# Nanobody substitutions against a Bacteroidota glycine zipper family protein

Target sequence: MISENIQQMRNTEKAIISTMTLLSSLVTYWYAKAAEKDAAPLVMIGGFVGSLIGEAIAEKVNKINKNN

Starting nanobody, numbered sequentially along the chain: EVQLVESGGGLVQPGGSLRLSCTTSTSLFDIHNTGWYRQAPGKQRELVASINIVGVTIYADSMKGRFTISRDNARNTVFLEMNNLTTEDTAVYYCNALVYVSVYDLGGYWGQGTQVTVSS

Backbone model:
């Protein structure tokens, strides 16, 4: 039970981070396309920023679950 | 350090199909975003398709309905199935991977590219 809850929290964290990584990388891609810039570095920067935001969201979700 | 190995490119006639593979040296569960981009001569690299760890997919508008991205986590491989190809699809196709383990252990990677040529 405890290990299953820990595994479920890890999977949820990965999903949040992965979704934010995807979304942020798309935003920077669309910016690069609109600005006629090389998308390769911008997609990577956007992905990193999205991953960091996703981590922060995942931590808040974990705190909410603990309090409930 | 993550390595990406692309394969499956080649010469195909218009209307034909190809399946590209991108095999990674690490678990896809650590690769939060993988995708395919392409670059035709004289043009900017453009998104073809992207997929995340939970299977959410995004496709560029011009690829709608013709291309399918998928993951095989057991083989650490991401596939791009390309159907109904036209000469406008001729480009070098690149695999991209965004890895995030922690704020101290993250990275972005591109493959070497595989040539797709659509010509009669």

All structures and outcomes described here come from computation, and none has been measured.

## Step 1: Leu98Val/Val103Asp

With Leu98Val/Val103Asp in CDR3, predicted binding is reduced. Leu98 rests against target Thr21, while Val103 has no consistent partner. The shorter valine may fall short of Thr21, but the variant cannot be placed reliably, so the cause is uncertain.

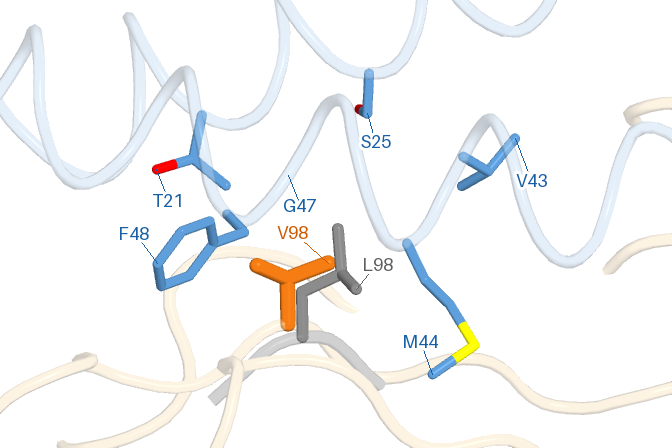
Leu98Val near target Thr21, Val43 and Met44, with the old side chain gray, the new one orange and target residues blue. Only one of the repeated predictions is pictured each time, with dashes for its possible hydrogen bonds; a bond that most other predictions lack is treated as absent in the text.

## Step 2: Asn33Ser/Leu98Phe/Gly108Ala

Predicted affinity decreases sharply with Asn33Ser/Leu98Phe/Gly108Ala. In the starting design, CDR1 Asn33 meets target Leu22, Leu98 meets Thr21, and CDR3 Gly108 grazes Met44. Serine shortens one side chain while the other substitutions add bulk. No dependable pose shows which matters.

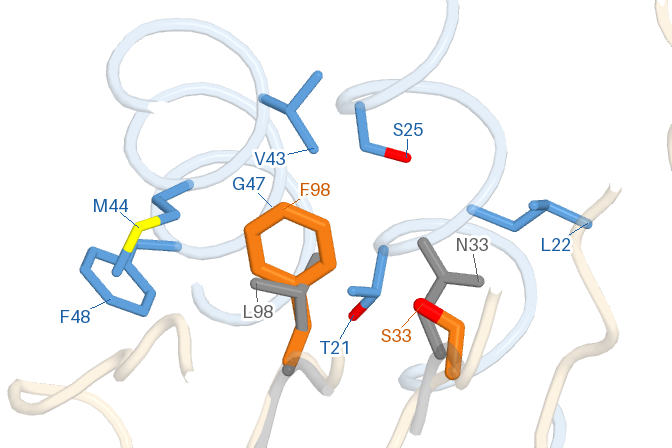
Leu98Phe and Asn33Ser laid onto the earlier design's pose, near target Thr21, Leu22 and Ser25.

## Step 3: Asn33Met/Val56Ser

Asn33Met/Val56Ser is expected to be a weaker binder. Both original residues, in CDR1 and CDR2 respectively, lie against target Leu22. Serine offers that leucine less nonpolar surface than valine does, a possible cost, though the variant's own contacts are unresolved.

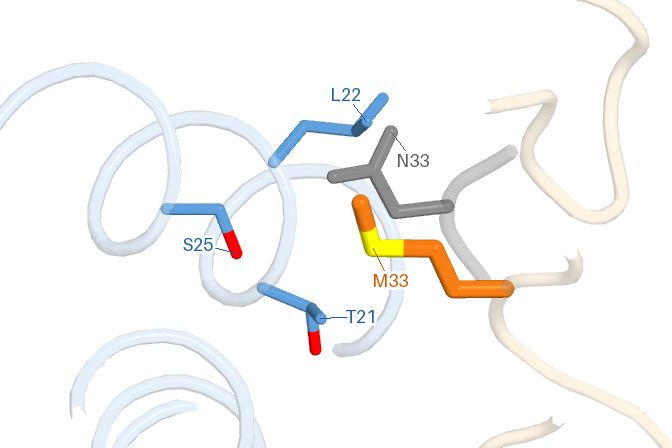
Asn33Met beside target Thr21, Leu22 and Ser25.

## Step 4: Ser50Ile/Gly107Val/Gly108Trp

Ser50Ile/Gly107Val/Gly108Trp greatly reduces predicted binding. CDR2 Ser50 only brushes target Leu22, Gly108 skims Met44, and Gly107 has no regular contact. The variant has no credible pose. Replacing both glycines with bulky residues may deny CDR3 the backbone shape it needs.

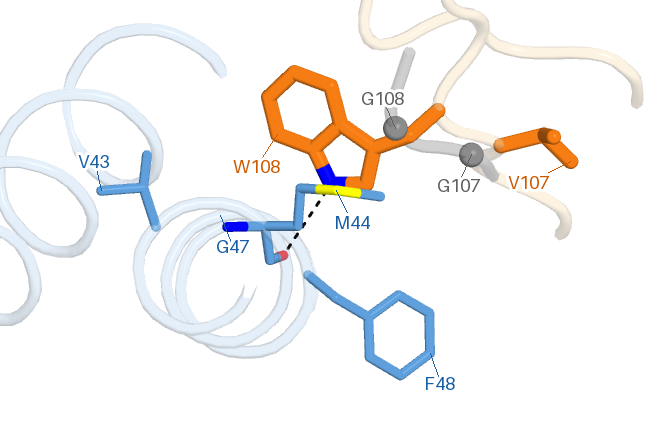
Gly108Trp and Gly107Val near target Val43, Met44, Gly47 and Phe48.

## Step 5: Ile53Lys/Tyr109His

Predicted affinity decreases with Ile53Lys/Tyr109His. CDR2 Ile53 sits against target Ser18 and hydrogen-bonds to it through the binder backbone, while CDR3 Tyr109 hardly reaches Met44. A lysine near target Lys14 could be repelled, although the new pose is too uncertain to confirm this.

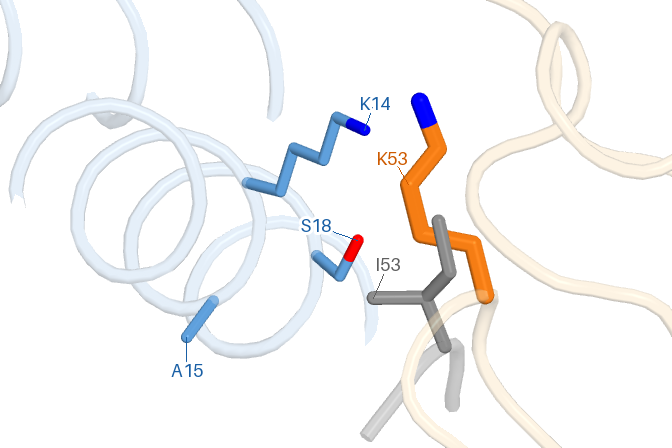
Ile53Lys beside target Lys14, Ala15 and Ser18.

## Step 6: Ser50Asp/Tyr100Phe/Gly107Arg

Ser50Asp/Tyr100Phe/Gly107Arg is expected to bind far more weakly. CDR3 Tyr100, which contacts target Ile17 and Glu55, loses its hydroxyl. Aspartate brings charge next to the nonpolar target Leu22, and arginine replaces a flexible glycine. Without a reliable pose, these effects cannot be separated.

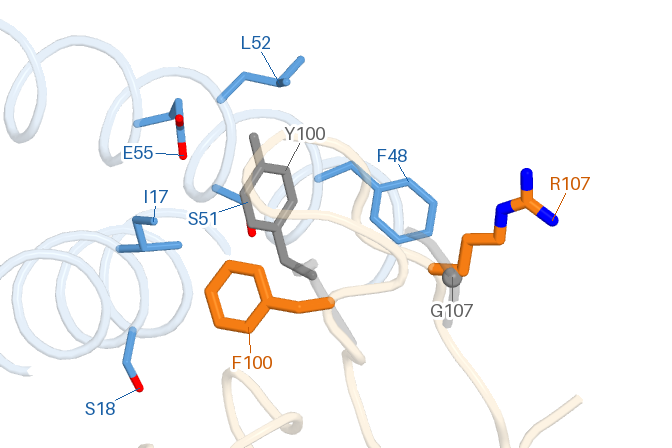
Tyr100Phe and Gly107Arg laid onto the earlier design's pose, near target Ile17, Phe48 and Glu55.

## Step 7: Asn52Ser/Ile58Pro

After Asn52Ser/Ile58Pro in CDR2, predicted affinity decreases steeply. Asn52 hydrogen-bonds to target Thr19 and touches Ser18 and Leu22, while Ile58 covers Leu22 and Leu26. The variant's placement is unresolved, but serine may be too short for that bond, and proline may distort the strand.

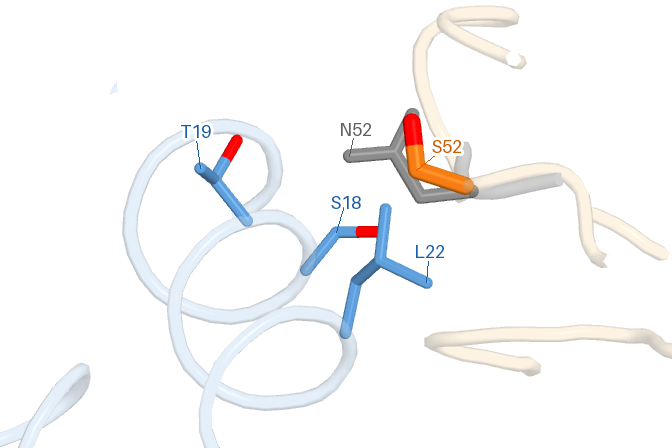
Asn52Ser laid onto the earlier design's pose, beside target Ser18, Thr19 and Leu22.

## Step 8: Ser50Asn/Val103Lys

Predicted binding is improved by Ser50Asn/Val103Lys, which replaces the starting sequence as the best design so far. Asn50 reaches target Leu22 more fully than serine does, and Lys103 forms a salt bridge with target Glu59 where valine has no partner. Either could explain the gain.

Nearby, binder Asn33 gains contact with target Thr21 and a hydrogen bond to the Leu22 backbone. Binder His32 loses its Thr21 contact and its backbone bond to Ser18, and Asn52 leaves Leu22.

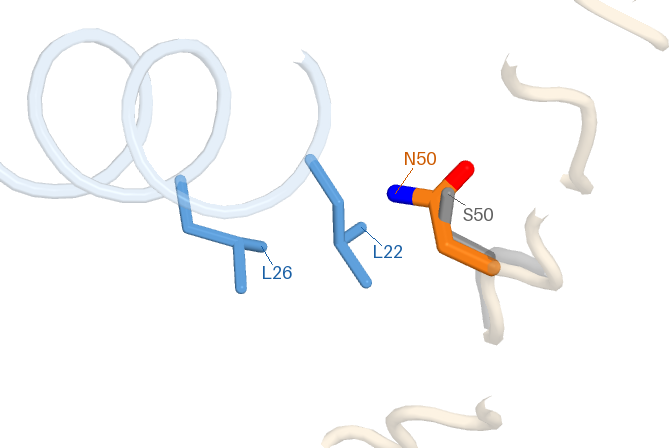
Ser50Asn beside target Leu22 and Leu26.

## Step 9: Ile53Leu/Tyr104Trp

Ile53Leu/Tyr104Trp increases predicted affinity and is carried forward. Leu53 keeps contact with target Lys14 but lets go of Ser18. In CDR3, Trp104 retains tyrosine's contacts with target Leu52 and Glu55, including the backbone hydrogen bond. It trades a hydrogen bond to Glu59 for packing against Ala56 and Glu59.

The broader ring may help, as may the restored contacts of binder His32 with Thr21 and Asn52 with Leu22. Binder Asn33 loses what it gained in step 8.

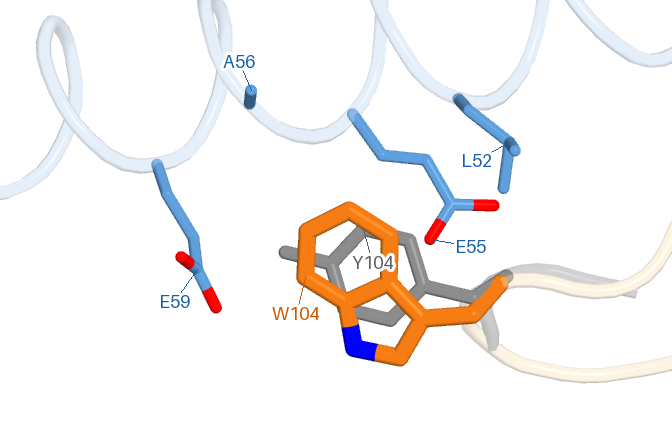
Tyr104Trp against target Leu52, Glu55, Ala56 and Glu59.

## Step 10: Leu53Tyr/Lys103Asn/Trp104Lys

With Leu53Tyr/Lys103Asn/Trp104Lys, predicted binding is strongly reduced. Tyr53 stays on target Lys14 and adds a hydrogen bond to Asn11. However, the Glu59 salt bridge and all the tryptophan's contacts disappear, and CDR3 Leu106 leaves target Gly47 and Ser51. The gain in CDR2 apparently cannot offset this release of CDR3.

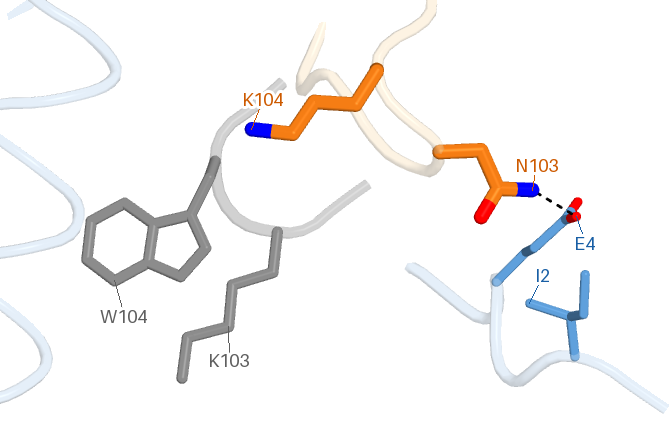
Trp104Lys and Lys103Asn, with the old binder laid onto the new pose and target Ile2 and Glu4 drawn.

## Step 11: His32Pro/Leu53Ile/Trp104Tyr

His32Pro/Leu53Ile/Trp104Tyr is expected to be a much weaker binder, and it has no trustworthy pose. Positions 53 and 104 merely revert to their step 8 residues, so suspicion falls on proline. It removes a ring lying across target Ile17, Ser18 and Thr21 and constrains the CDR1 backbone.

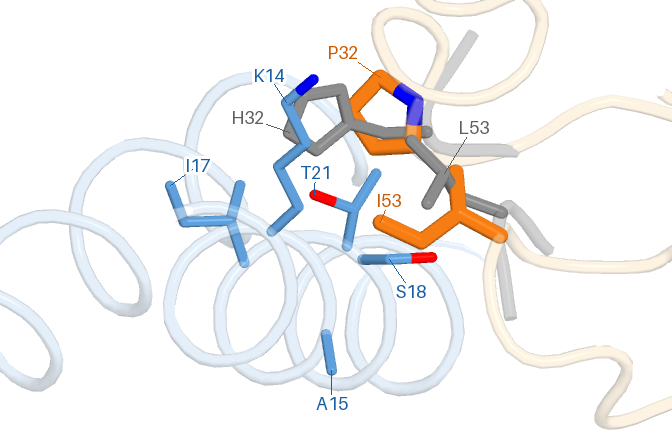
His32Pro and Leu53Ile near target Lys14, Ile17, Ser18 and Thr21.

## Step 12: Tyr100Arg/Leu106Ala

Predicted affinity decreases with Tyr100Arg/Leu106Ala. Arg100 turns a marginal contact with target Glu55 into a salt bridge, but binder Trp104 loses its hold on Glu55 and Ala56. Ala106 keeps only target Phe48, where leucine also covers Gly47 and Ser51. The lost packing seems to outweigh the new charge pair.

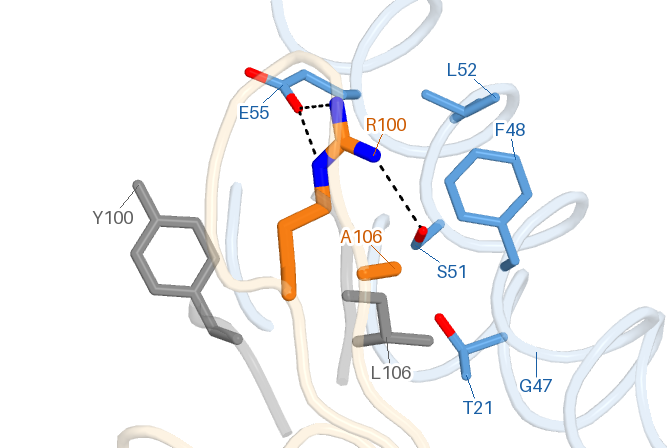
Leu106Ala and Tyr100Arg near target Gly47, Phe48, Ser51 and Glu55.

## Step 13: Phe29Asp/Tyr100Lys

Phe29Asp/Tyr100Lys leaves predicted binding essentially unchanged, and the step 9 design is kept. CDR1 position 29 only grazes target Lys14 with either residue. Lys100 forms a salt bridge with target Glu55, while binder Trp104 again loses Glu55 and Ala56. This looks like an even trade, which hints that shortening Leu106 is the cost in step 12.

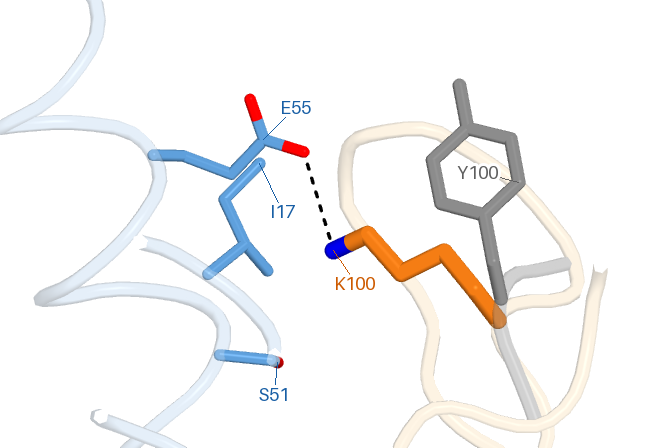
Tyr100Lys near target Ile17, Ser51 and Glu55.

## Step 14: Phe29Leu/Asp105Ile/Gly108Tyr

Predicted binding is markedly reduced by Phe29Leu/Asp105Ile/Gly108Tyr. Leu29 remains marginal at target Lys14, and CDR3 Ile105 loses aspartate's light touch on Phe48 and Glu55. Tyr108 settles against target Val43 and Met44, but binder Tyr37 loses Val43, Leu98 loses Met44, and His32 loses Thr21. Although Tyr100 gains contacts, the ring at 108 appears to displace existing packing.

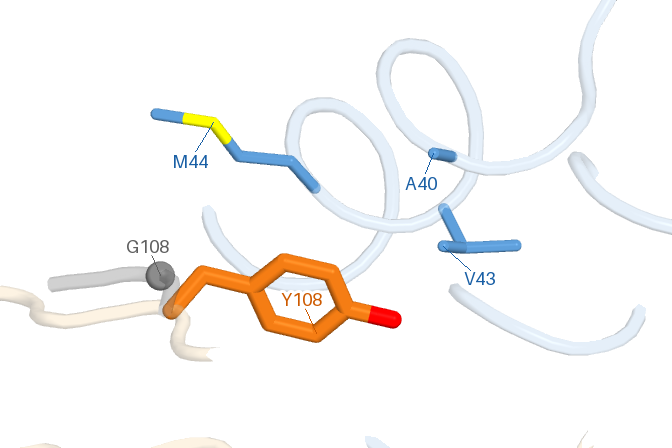
Gly108Tyr near target Ala40, Val43 and Met44.

## Step 15: His32Tyr/Asn33Phe/Trp104Arg

His32Tyr/Asn33Phe/Trp104Arg is expected to be a stronger binder and becomes the best design so far. Tyr32 keeps histidine's contacts with target Ile17, Ser18 and Thr21 and adds Ile6. Where asparagine touches only target Leu22, Phe33 also reaches Thr21, Ser25 and Gly47, bridging helical segments. Binder Phe29 gains target Gln7, and Leu53 gains Ile6 and Ser18.

Arg104 gives up the tryptophan's contacts and merely brushes target Phe48, while binder Leu106 loses Gly47 and Ser51 and Leu98 loses Met44. The CDR1 rings therefore seem the likelier source of the gain, though no substitution is tested alone.

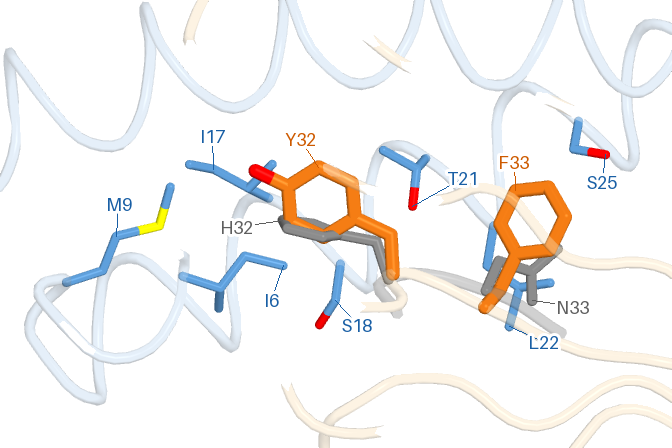
His32Tyr and Asn33Phe near target Ile6, Ile17, Ser18, Thr21, Leu22 and Ser25.

## Step 16: Tyr32Leu/Arg104Trp

Tyr32Leu/Arg104Trp decreases predicted affinity. Leu32 touches the same target residues as tyrosine, and Trp104 recovers only Leu52 of its former partners. Binder Phe29 loses target Gln7 and Leu98 loses Thr21, while Tyr100 and Lys103 gain contact with Glu55. These shifts only partly explain the result.

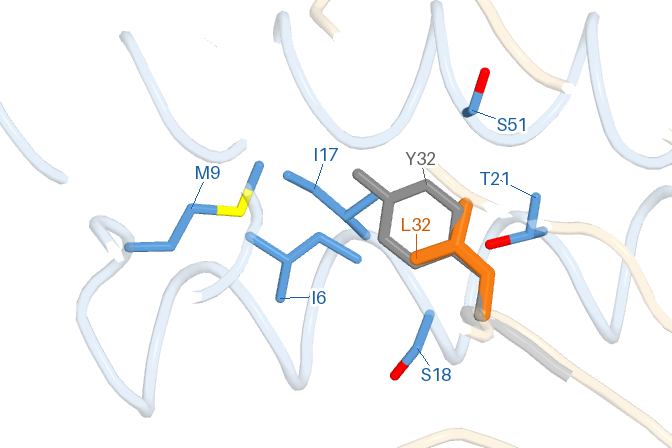
Tyr32Leu near target Ile6, Ile17, Ser18 and Thr21.

## Step 17: Tyr32Leu/Asp105Gly

For Tyr32Leu/Asp105Gly, predicted binding is reduced. Leu32 holds target Ile17, Ser18 and Thr21 but misses Ile6, and binder Leu98 again leaves Thr21. Position 105 has no consistent partner either way, which points toward the lost ring, although glycine could also loosen CDR3.

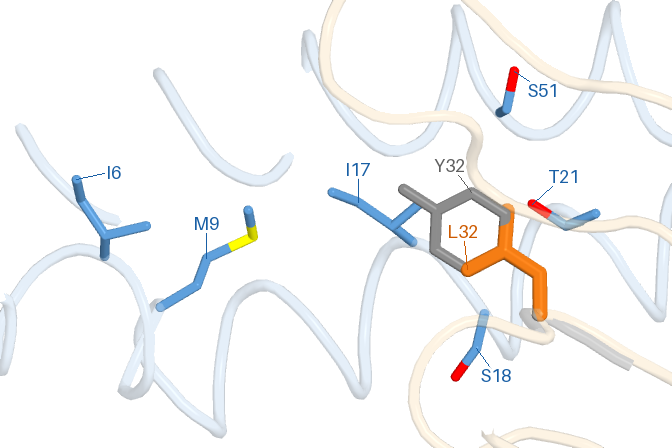
Tyr32Leu with target Ile6, Met9, Ile17 and Thr21.

## Step 18: Tyr32Leu/Tyr100Arg

Tyr32Leu/Tyr100Arg is expected to be a weaker binder. Leu32 retains only target Thr21. Tyr100, which in the best design so far lies against target Glu4, Asn5, Ile6 and Met9, becomes an arginine paired with Glu55. Binder Phe29, Leu53 and Leu98 lose Gln7, Ile6 and Thr21 respectively. The salt bridge appears a poor exchange for packing on the target's N-terminal segment.

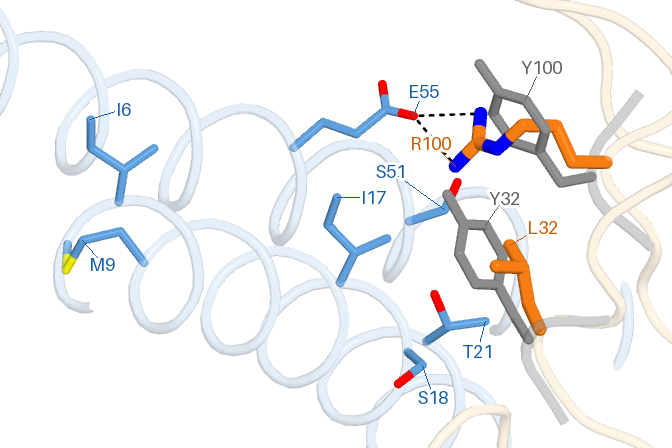
Tyr32Leu and Tyr100Arg near target Ile6, Met9, Thr21 and Glu55.

## The final design and what the target wants

The step 15 design is the best overall, carrying His32Tyr/Asn33Phe/Ser50Asn/Ile53Leu/Val103Lys/Tyr104Arg. Its predicted binding is greatly improved over the start, with moderate confidence in the modelled interface.

Final sequence: EVQLVESGGGLVQPGGSLRLSCTTSTSLFDIYFTGWYRQAPGKQRELVANINLVGVTIYADSMKGRFTISRDNARNTVFLEMNNLTTEDTAVYYCNALVYVSKRDLGGYWGQGTQVTVSS

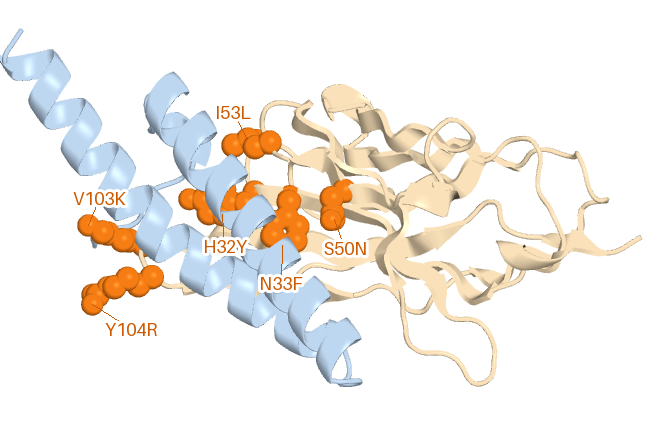
The final complex, with the target pale blue, the binder pale orange and side chains that differ from the start as orange spheres.

The predictions favor broad packing along the target helix from Lys14 to Tyr29, centered on Ser18, Thr21 and Leu22. Aromatic rings suit binder positions 32 and 33, and every variant with Leu32 has lower predicted affinity. In CDR2, the favored arrangement has neutral asparagines at 50 and 52, the latter bonded to target Thr19, and aliphatic residues at 53, 54 and 58.

In CDR3, the predictions favor leucines at 98 and 106, against target Thr21 and Gly47 and against Phe48 respectively, with Tyr100 covering the N-terminal segment. Framework Tyr37, Gln44, Leu47 and Trp110, never varied here, extend the interface across target Tyr29, Glu36, Ala40, Val43 and Met44. Lys103 and Arg104 make no firm final contacts, so the case for them is weaker.

The predictions disfavor prolines at binder positions 32 and 58 and replacement of Gly107 or Gly108, though each is tested only alongside other substitutions. They also give no advantage to a salt bridge with target Glu55 when it comes at the expense of packing.